# Fitting a nanobody to small, acid-soluble spore protein I

The surface this nanobody covers is a patch of helices and adjoining loops on small, acid-soluble spore protein I from Bacillales. All structures and binding effects here are computed predictions, not experimental findings.

Target sequence: MNTNTIDLRQAIVMRVQDKSEQELSEIIEDSIGADEHALPGLGVLFEMIWQQSTEPEQSRMVDSLHKHLHHSEHANPSQ

Starting nanobody: QVQLVESGGGLVQAGGSLRLSCAASGSISDAIFLGWYRQAPGKQRELVAAIIKNRGTEYADSVKGRFTISRDNAKNTVYLQMNSLKPGDTAVYYCNLFRVPGLAPENYWGQGTQVTVSS

Residues are numbered sequentially along each chain, without an antibody numbering scheme. Each variant makes one swap in the template, meaning the best binder so far.

## 1. Tyrosine in place of Asn54

Problem: Binder Asn54, in the CDR2 loop, only grazes target Gln17. Is the tyrosine variant better, worse or tied?

Solution: Better, by prediction, and it becomes the template. Tyr54 lies against target Met14 and Gln17 and hydrogen-bonds to Asp18. Its long ring probably bridges a gap that asparagine cannot, though contacts also shift elsewhere.

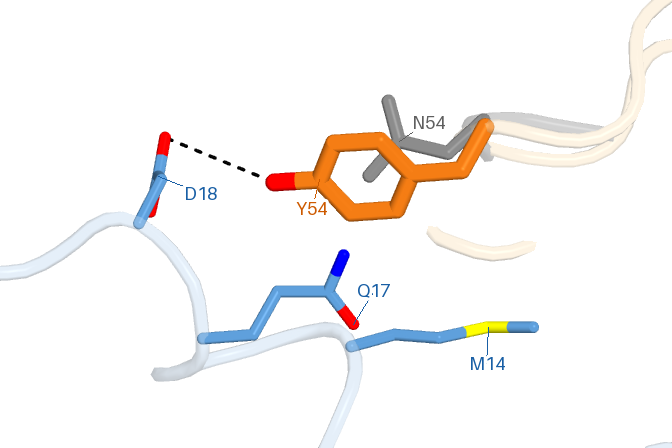
Tyrosine (orange) in place of Asn54 (gray), with target Met14, Gln17 and Asp18 in blue. The close-ups each come from a single predicted structure, whose polar contacts are dashed; some don't hold up in repeat predictions, and the text doesn't count them.

## 2. Valine in place of Ala104

Problem: Binder Ala104, in CDR3, rests on target His37. Would valine hurt binding?

Solution: No, it is predicted to help, and the swap is kept. Val104 touches target Asp35 and Ala38 as well as His37, so its extra methyl groups likely fill spare room.

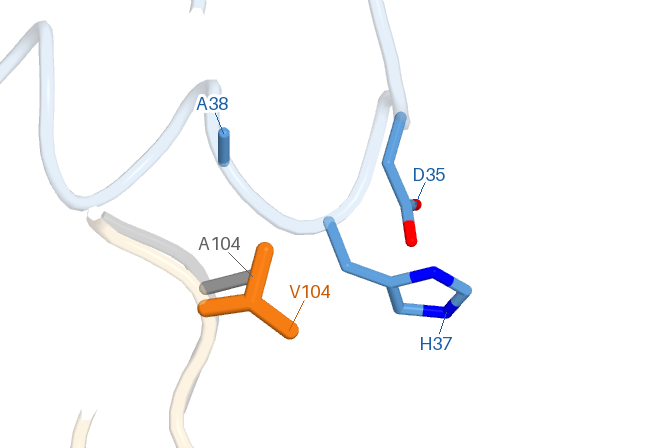
Valine in place of Ala104, with target Asp35, His37 and Ala38.

## 3. Leucine in place of Arg55

Problem: Binder Arg55, in CDR2, brushes target Met14. Is binding gained or reduced with leucine?

Solution: Predicted binding is reduced, so arginine stays. Leucine makes fuller contact with target Met14, which leaves the loss unexplained.

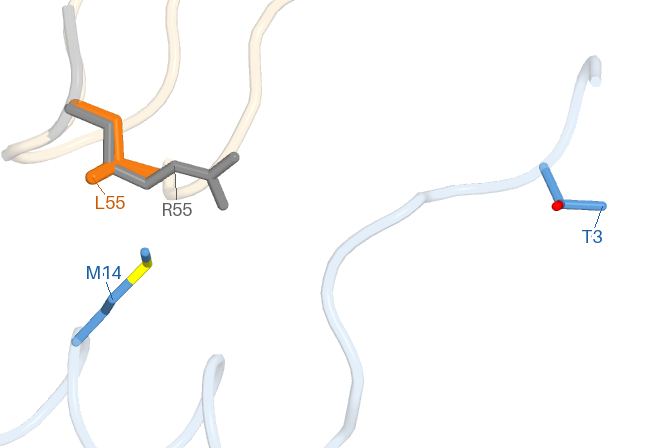
Leucine in place of Arg55, with target Thr3 and Met14.

## 4. Phenylalanine in place of Leu103

Problem: Binder Leu103, in CDR3, nestles among target Ile12, Ile27, Ala38, Gly41, Leu42 and Leu45. What does phenylalanine do to binding?

Solution: It greatly impairs predicted binding and is dropped. The ring reaches target Arg15 and Val16, while Arg15 loses its packing with binder Val100 and its hydrogen bond to the backbone of binder Gly102. The pocket seems unable to take a ring without disturbing the neighboring contacts.

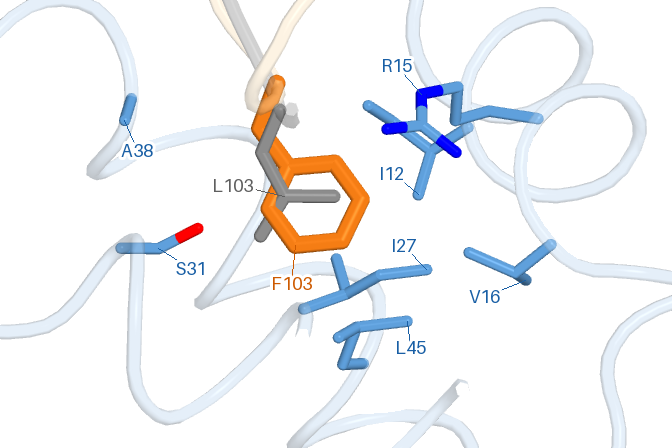
Phenylalanine in place of Leu103, with target Ile12, Arg15, Val16, Ile27, Ala38 and Leu45.

## 5. Valine in place of Ile32

Problem: Binder Ile32, in CDR1, leans on target Met14. Does the valine variant win, lose or tie?

Solution: It is predicted to lose, and isoleucine stays. Valine adds target Ile6 and Ala11, but binder Leu103 loses touch with target Ile12 and Ala38. The shorter side chain may seat the nanobody less favorably.

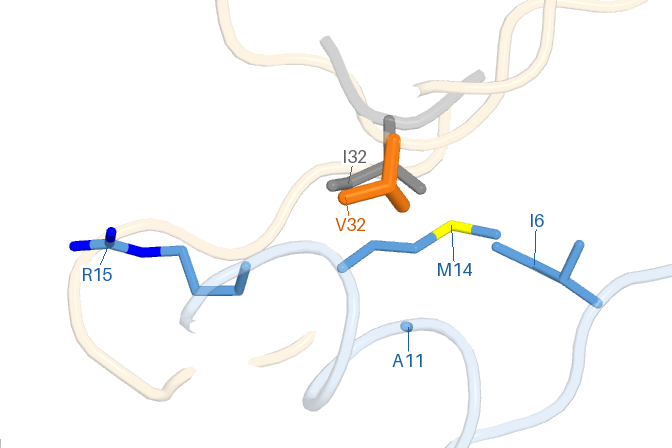
Valine in place of Ile32, with target Ile6, Ala11, Met14 and Arg15.

## 6. Tyrosine in place of Phe33

Problem: Binder Phe33, in CDR1, contacts target Ile6. Would tyrosine weaken the binder's hold?

Solution: No real effect is expected, and the template stands. Tyrosine keeps the same contact, suggesting that its hydroxyl adds little.

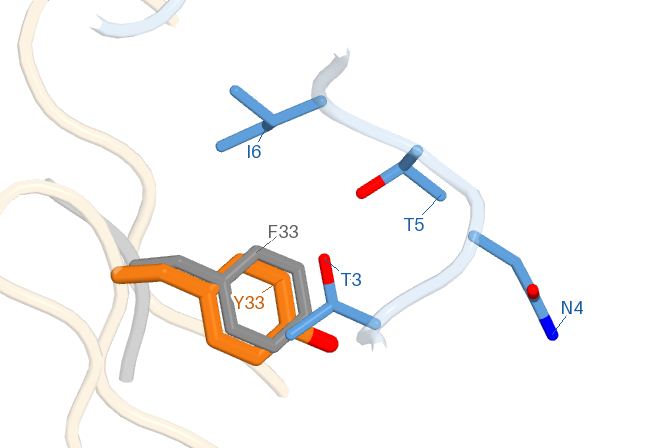
Tyrosine in place of Phe33, with target Thr3, Asn4, Thr5 and Ile6.

## 7. Glutamine in place of Leu103

Problem: Binder Leu103 occupies the pocket that includes target Ile27, Leu42 and Leu45. Does binding rise or fall with glutamine?

Solution: Predicted binding falls sharply, so leucine stays. The variant cannot be placed reliably on the target, leaving its contacts unknown. Burying a polar amide among oily side chains is probably costly.

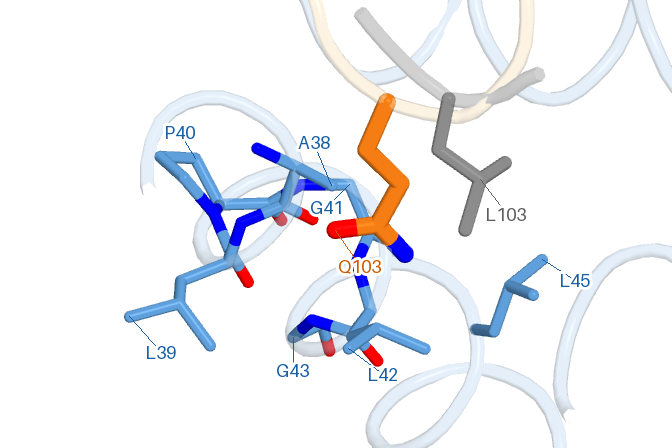
Glutamine in place of Leu103, overlaid on the template's pose, with target Ala38, Gly41, Leu42 and Leu45.

## 8. Arginine in place of Pro105

Problem: Binder Pro105, in CDR3, skims target Leu8 and His37. How does arginine affect binding?

Solution: It leaves computed binding about unchanged, and proline stays. Arginine settles against target Leu8, apparently too small a gain to matter.

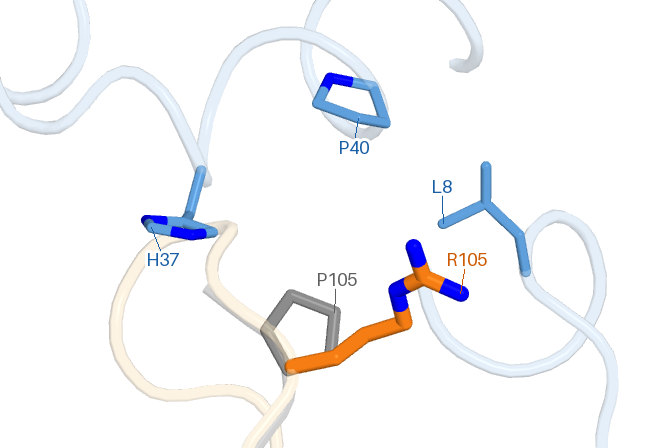
Arginine in place of Pro105, with target Leu8, His37 and Pro40.

## 9. Tyrosine in place of Arg55

Problem: Binder Arg55 has only glancing contact with target Met14. Is a tyrosine variant better, worse or level?

Solution: Worse, as modelled, and it is set aside. The ring rests on target Met14, and binder Tyr54 gains a hydrogen bond to that residue's backbone. These added contacts do not account for the decline.

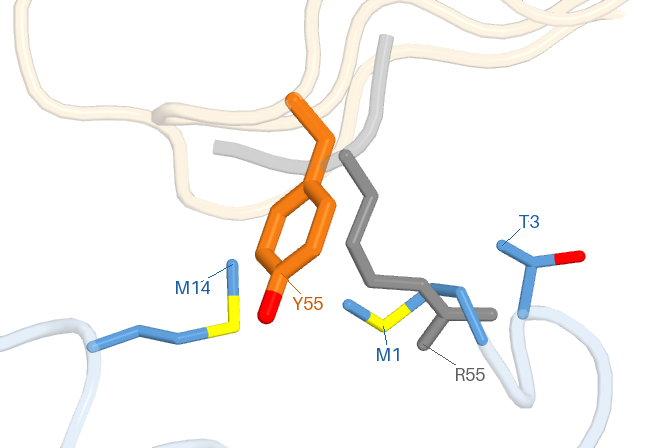
Tyrosine in place of Arg55, with target Met1, Thr3 and Met14.

## 10. Tryptophan in place of Tyr59

Problem: Binder Tyr59, in CDR2, has no lasting contact with the target. Would tryptophan harm binding?

Solution: No, little change is predicted, and tyrosine stays. Tryptophan also fails to engage the target, which likely explains the tie.

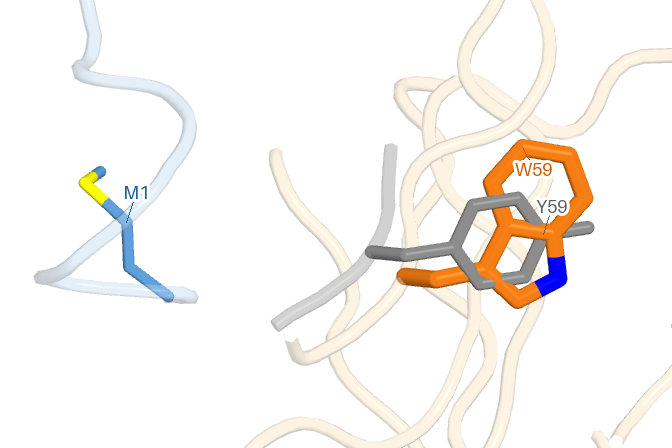
Tryptophan in place of Tyr59, with target Met1.

## 11. Glutamine in place of Tyr54

Problem: Binder Tyr54 covers target Met14 and Gln17 and hydrogen-bonds to Asp18. Is binding gained or lost with glutamine?

Solution: Some predicted binding is lost, so the template holds. Glutamine only just reaches target Gln17 and Asp18. A new hydrogen bond from binder Lys53 to the backbone of target Met14 apparently cannot make up for the ring.

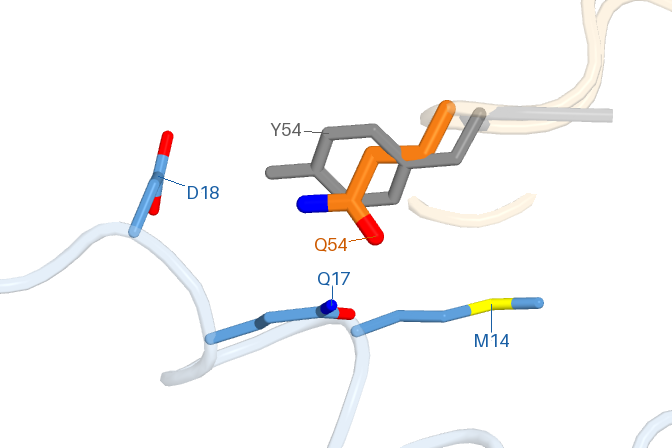
Glutamine in place of Tyr54, with target Met14, Gln17 and Asp18.

## 12. Lysine in place of Arg55

Problem: Binder Arg55 lightly touches target Met14. What does lysine, also positively charged, do to binding?

Solution: It impairs modelled binding and is not kept. Like leucine and tyrosine, it sits more firmly on target Met14, so contacts again offer no explanation. Charge alone seems insufficient to replace arginine.

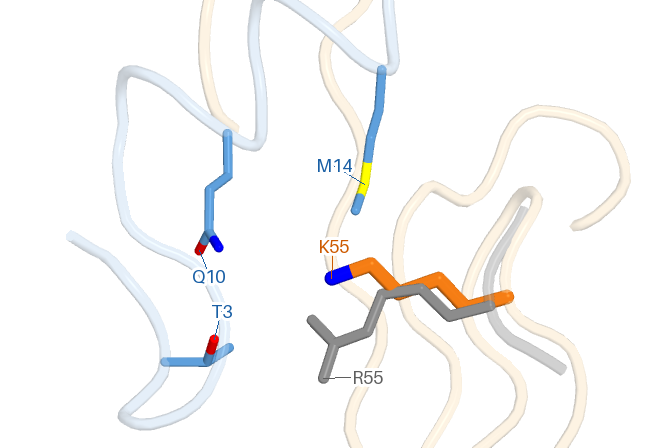
Lysine in place of Arg55, with target Thr3, Gln10 and Met14.

## 13. Glycine in place of Tyr54

Problem: Binder Tyr54 engages target Met14, Gln17 and Asp18. Does the glycine variant rate as better, worse or a tie?

Solution: Far worse, by prediction, and tyrosine stays. Glycine keeps only a faint contact with target Gln17. Losing the ring probably outweighs gains nearby, including a salt bridge between binder Lys53 and target Asp18.

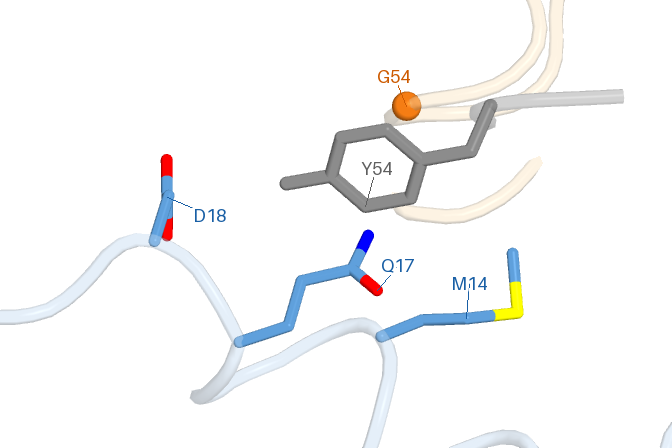
Glycine in place of Tyr54, with target Met14, Gln17 and Asp18.

## 14. Aspartate in place of Gly102

Problem: The backbone of binder Gly102, in CDR3, hydrogen-bonds to target Arg15. Would aspartate hurt how the binder sticks?

Solution: Yes, it is predicted to hurt, so glycine stays. The hydrogen bond disappears, and the new negative charge lies near target Asp30, which likely repels it.

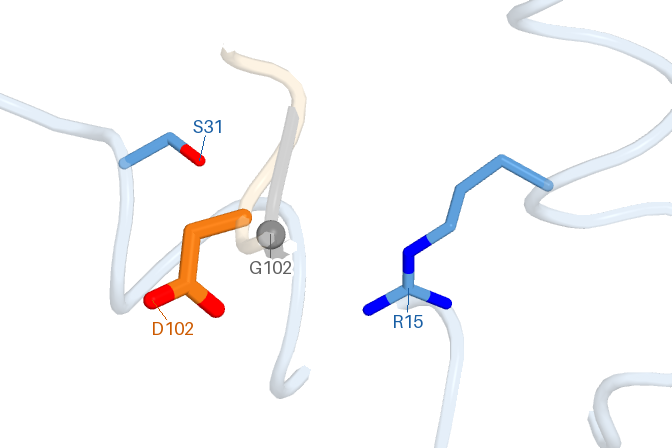
Aspartate in place of Gly102, with target Arg15 and Ser31.

## 15. Isoleucine in place of Val100

Problem: Binder Val100, in CDR3, lies against target Arg15 and makes a backbone hydrogen bond to it. Is binding gained or reduced with isoleucine?

Solution: A gain is predicted, and this variant becomes the template. Ile100 keeps both interactions and adds target Ala11 and Ile12, although binder Leu103 gives up the latter. The extra carbon probably improves the fit against the helix.

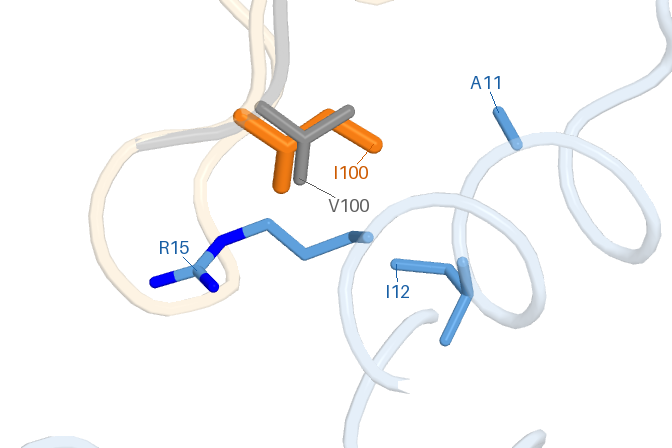
Isoleucine in place of Val100, with target Ala11, Ile12 and Arg15.

## 16. Glycine in place of Tyr54, alongside Ile100

Problem: In this template, binder Tyr54 touches target Met14 and Gln17 without the hydrogen bond to Asp18. What does glycine do to binding now?

Solution: It impairs predicted binding, and tyrosine stays. Glycine makes no consistent contact, and binder Lys53 pairs with target Asp18 but also nears the positive target Lys19. The loss suggests that the ring matters even without its hydrogen bond.

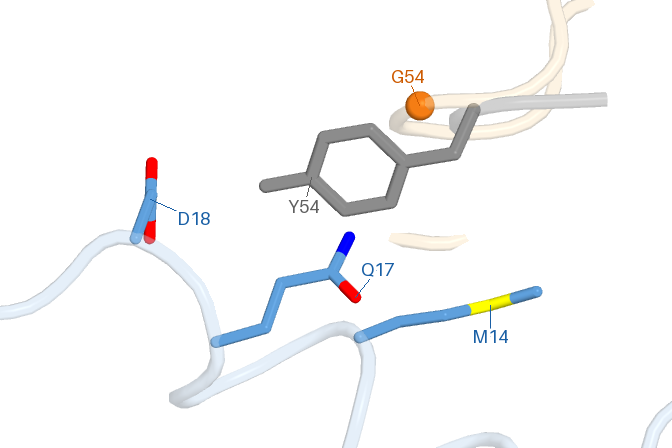
Glycine in place of Tyr54, with target Met14, Gln17 and Asp18.

## What the target wants from a binder

The best design carries tyrosine in place of Asn54, isoleucine in place of Val100 and valine in place of Ala104. It is predicted to bind far better than the start, and its interface is modelled with confidence.

Final nanobody: QVQLVESGGGLVQAGGSLRLSCAASGSISDAIFLGWYRQAPGKQRELVAAIIKYRGTEYADSVKGRFTISRDNAKNTVYLQMNSLKPGDTAVYYCNLFRIPGLVPENYWGQGTQVTVSS

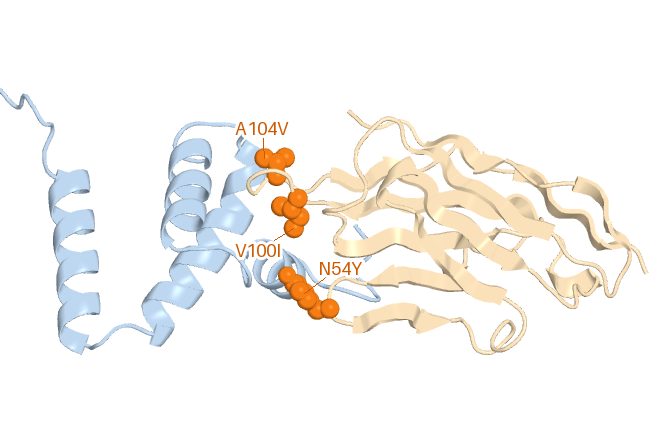
The final complex, with the target pale blue, the binder pale orange and the swapped side chains as orange spheres.

The predictions favor an aliphatic grip from CDR3: leucine at 103 in the hydrophobic pocket, isoleucine at 100 against target Ala11 and Ile12, and valine at 104 beside target His37. Glycine at 102 joins Ile100 in holding target Arg15 through backbone hydrogen bonds. Around target Met14, they favor tyrosine at binder position 54, isoleucine at 32 and, for unclear reasons, arginine at 55. Binder positions 33, 59 and 105 each tolerate the one swap tried.

The predictions argue against an aromatic or polar side chain at 103, a negative charge at 102, and removing the ring at 54. They also caution against judging a swap by added contacts alone, since several variants gain them and still fare worse.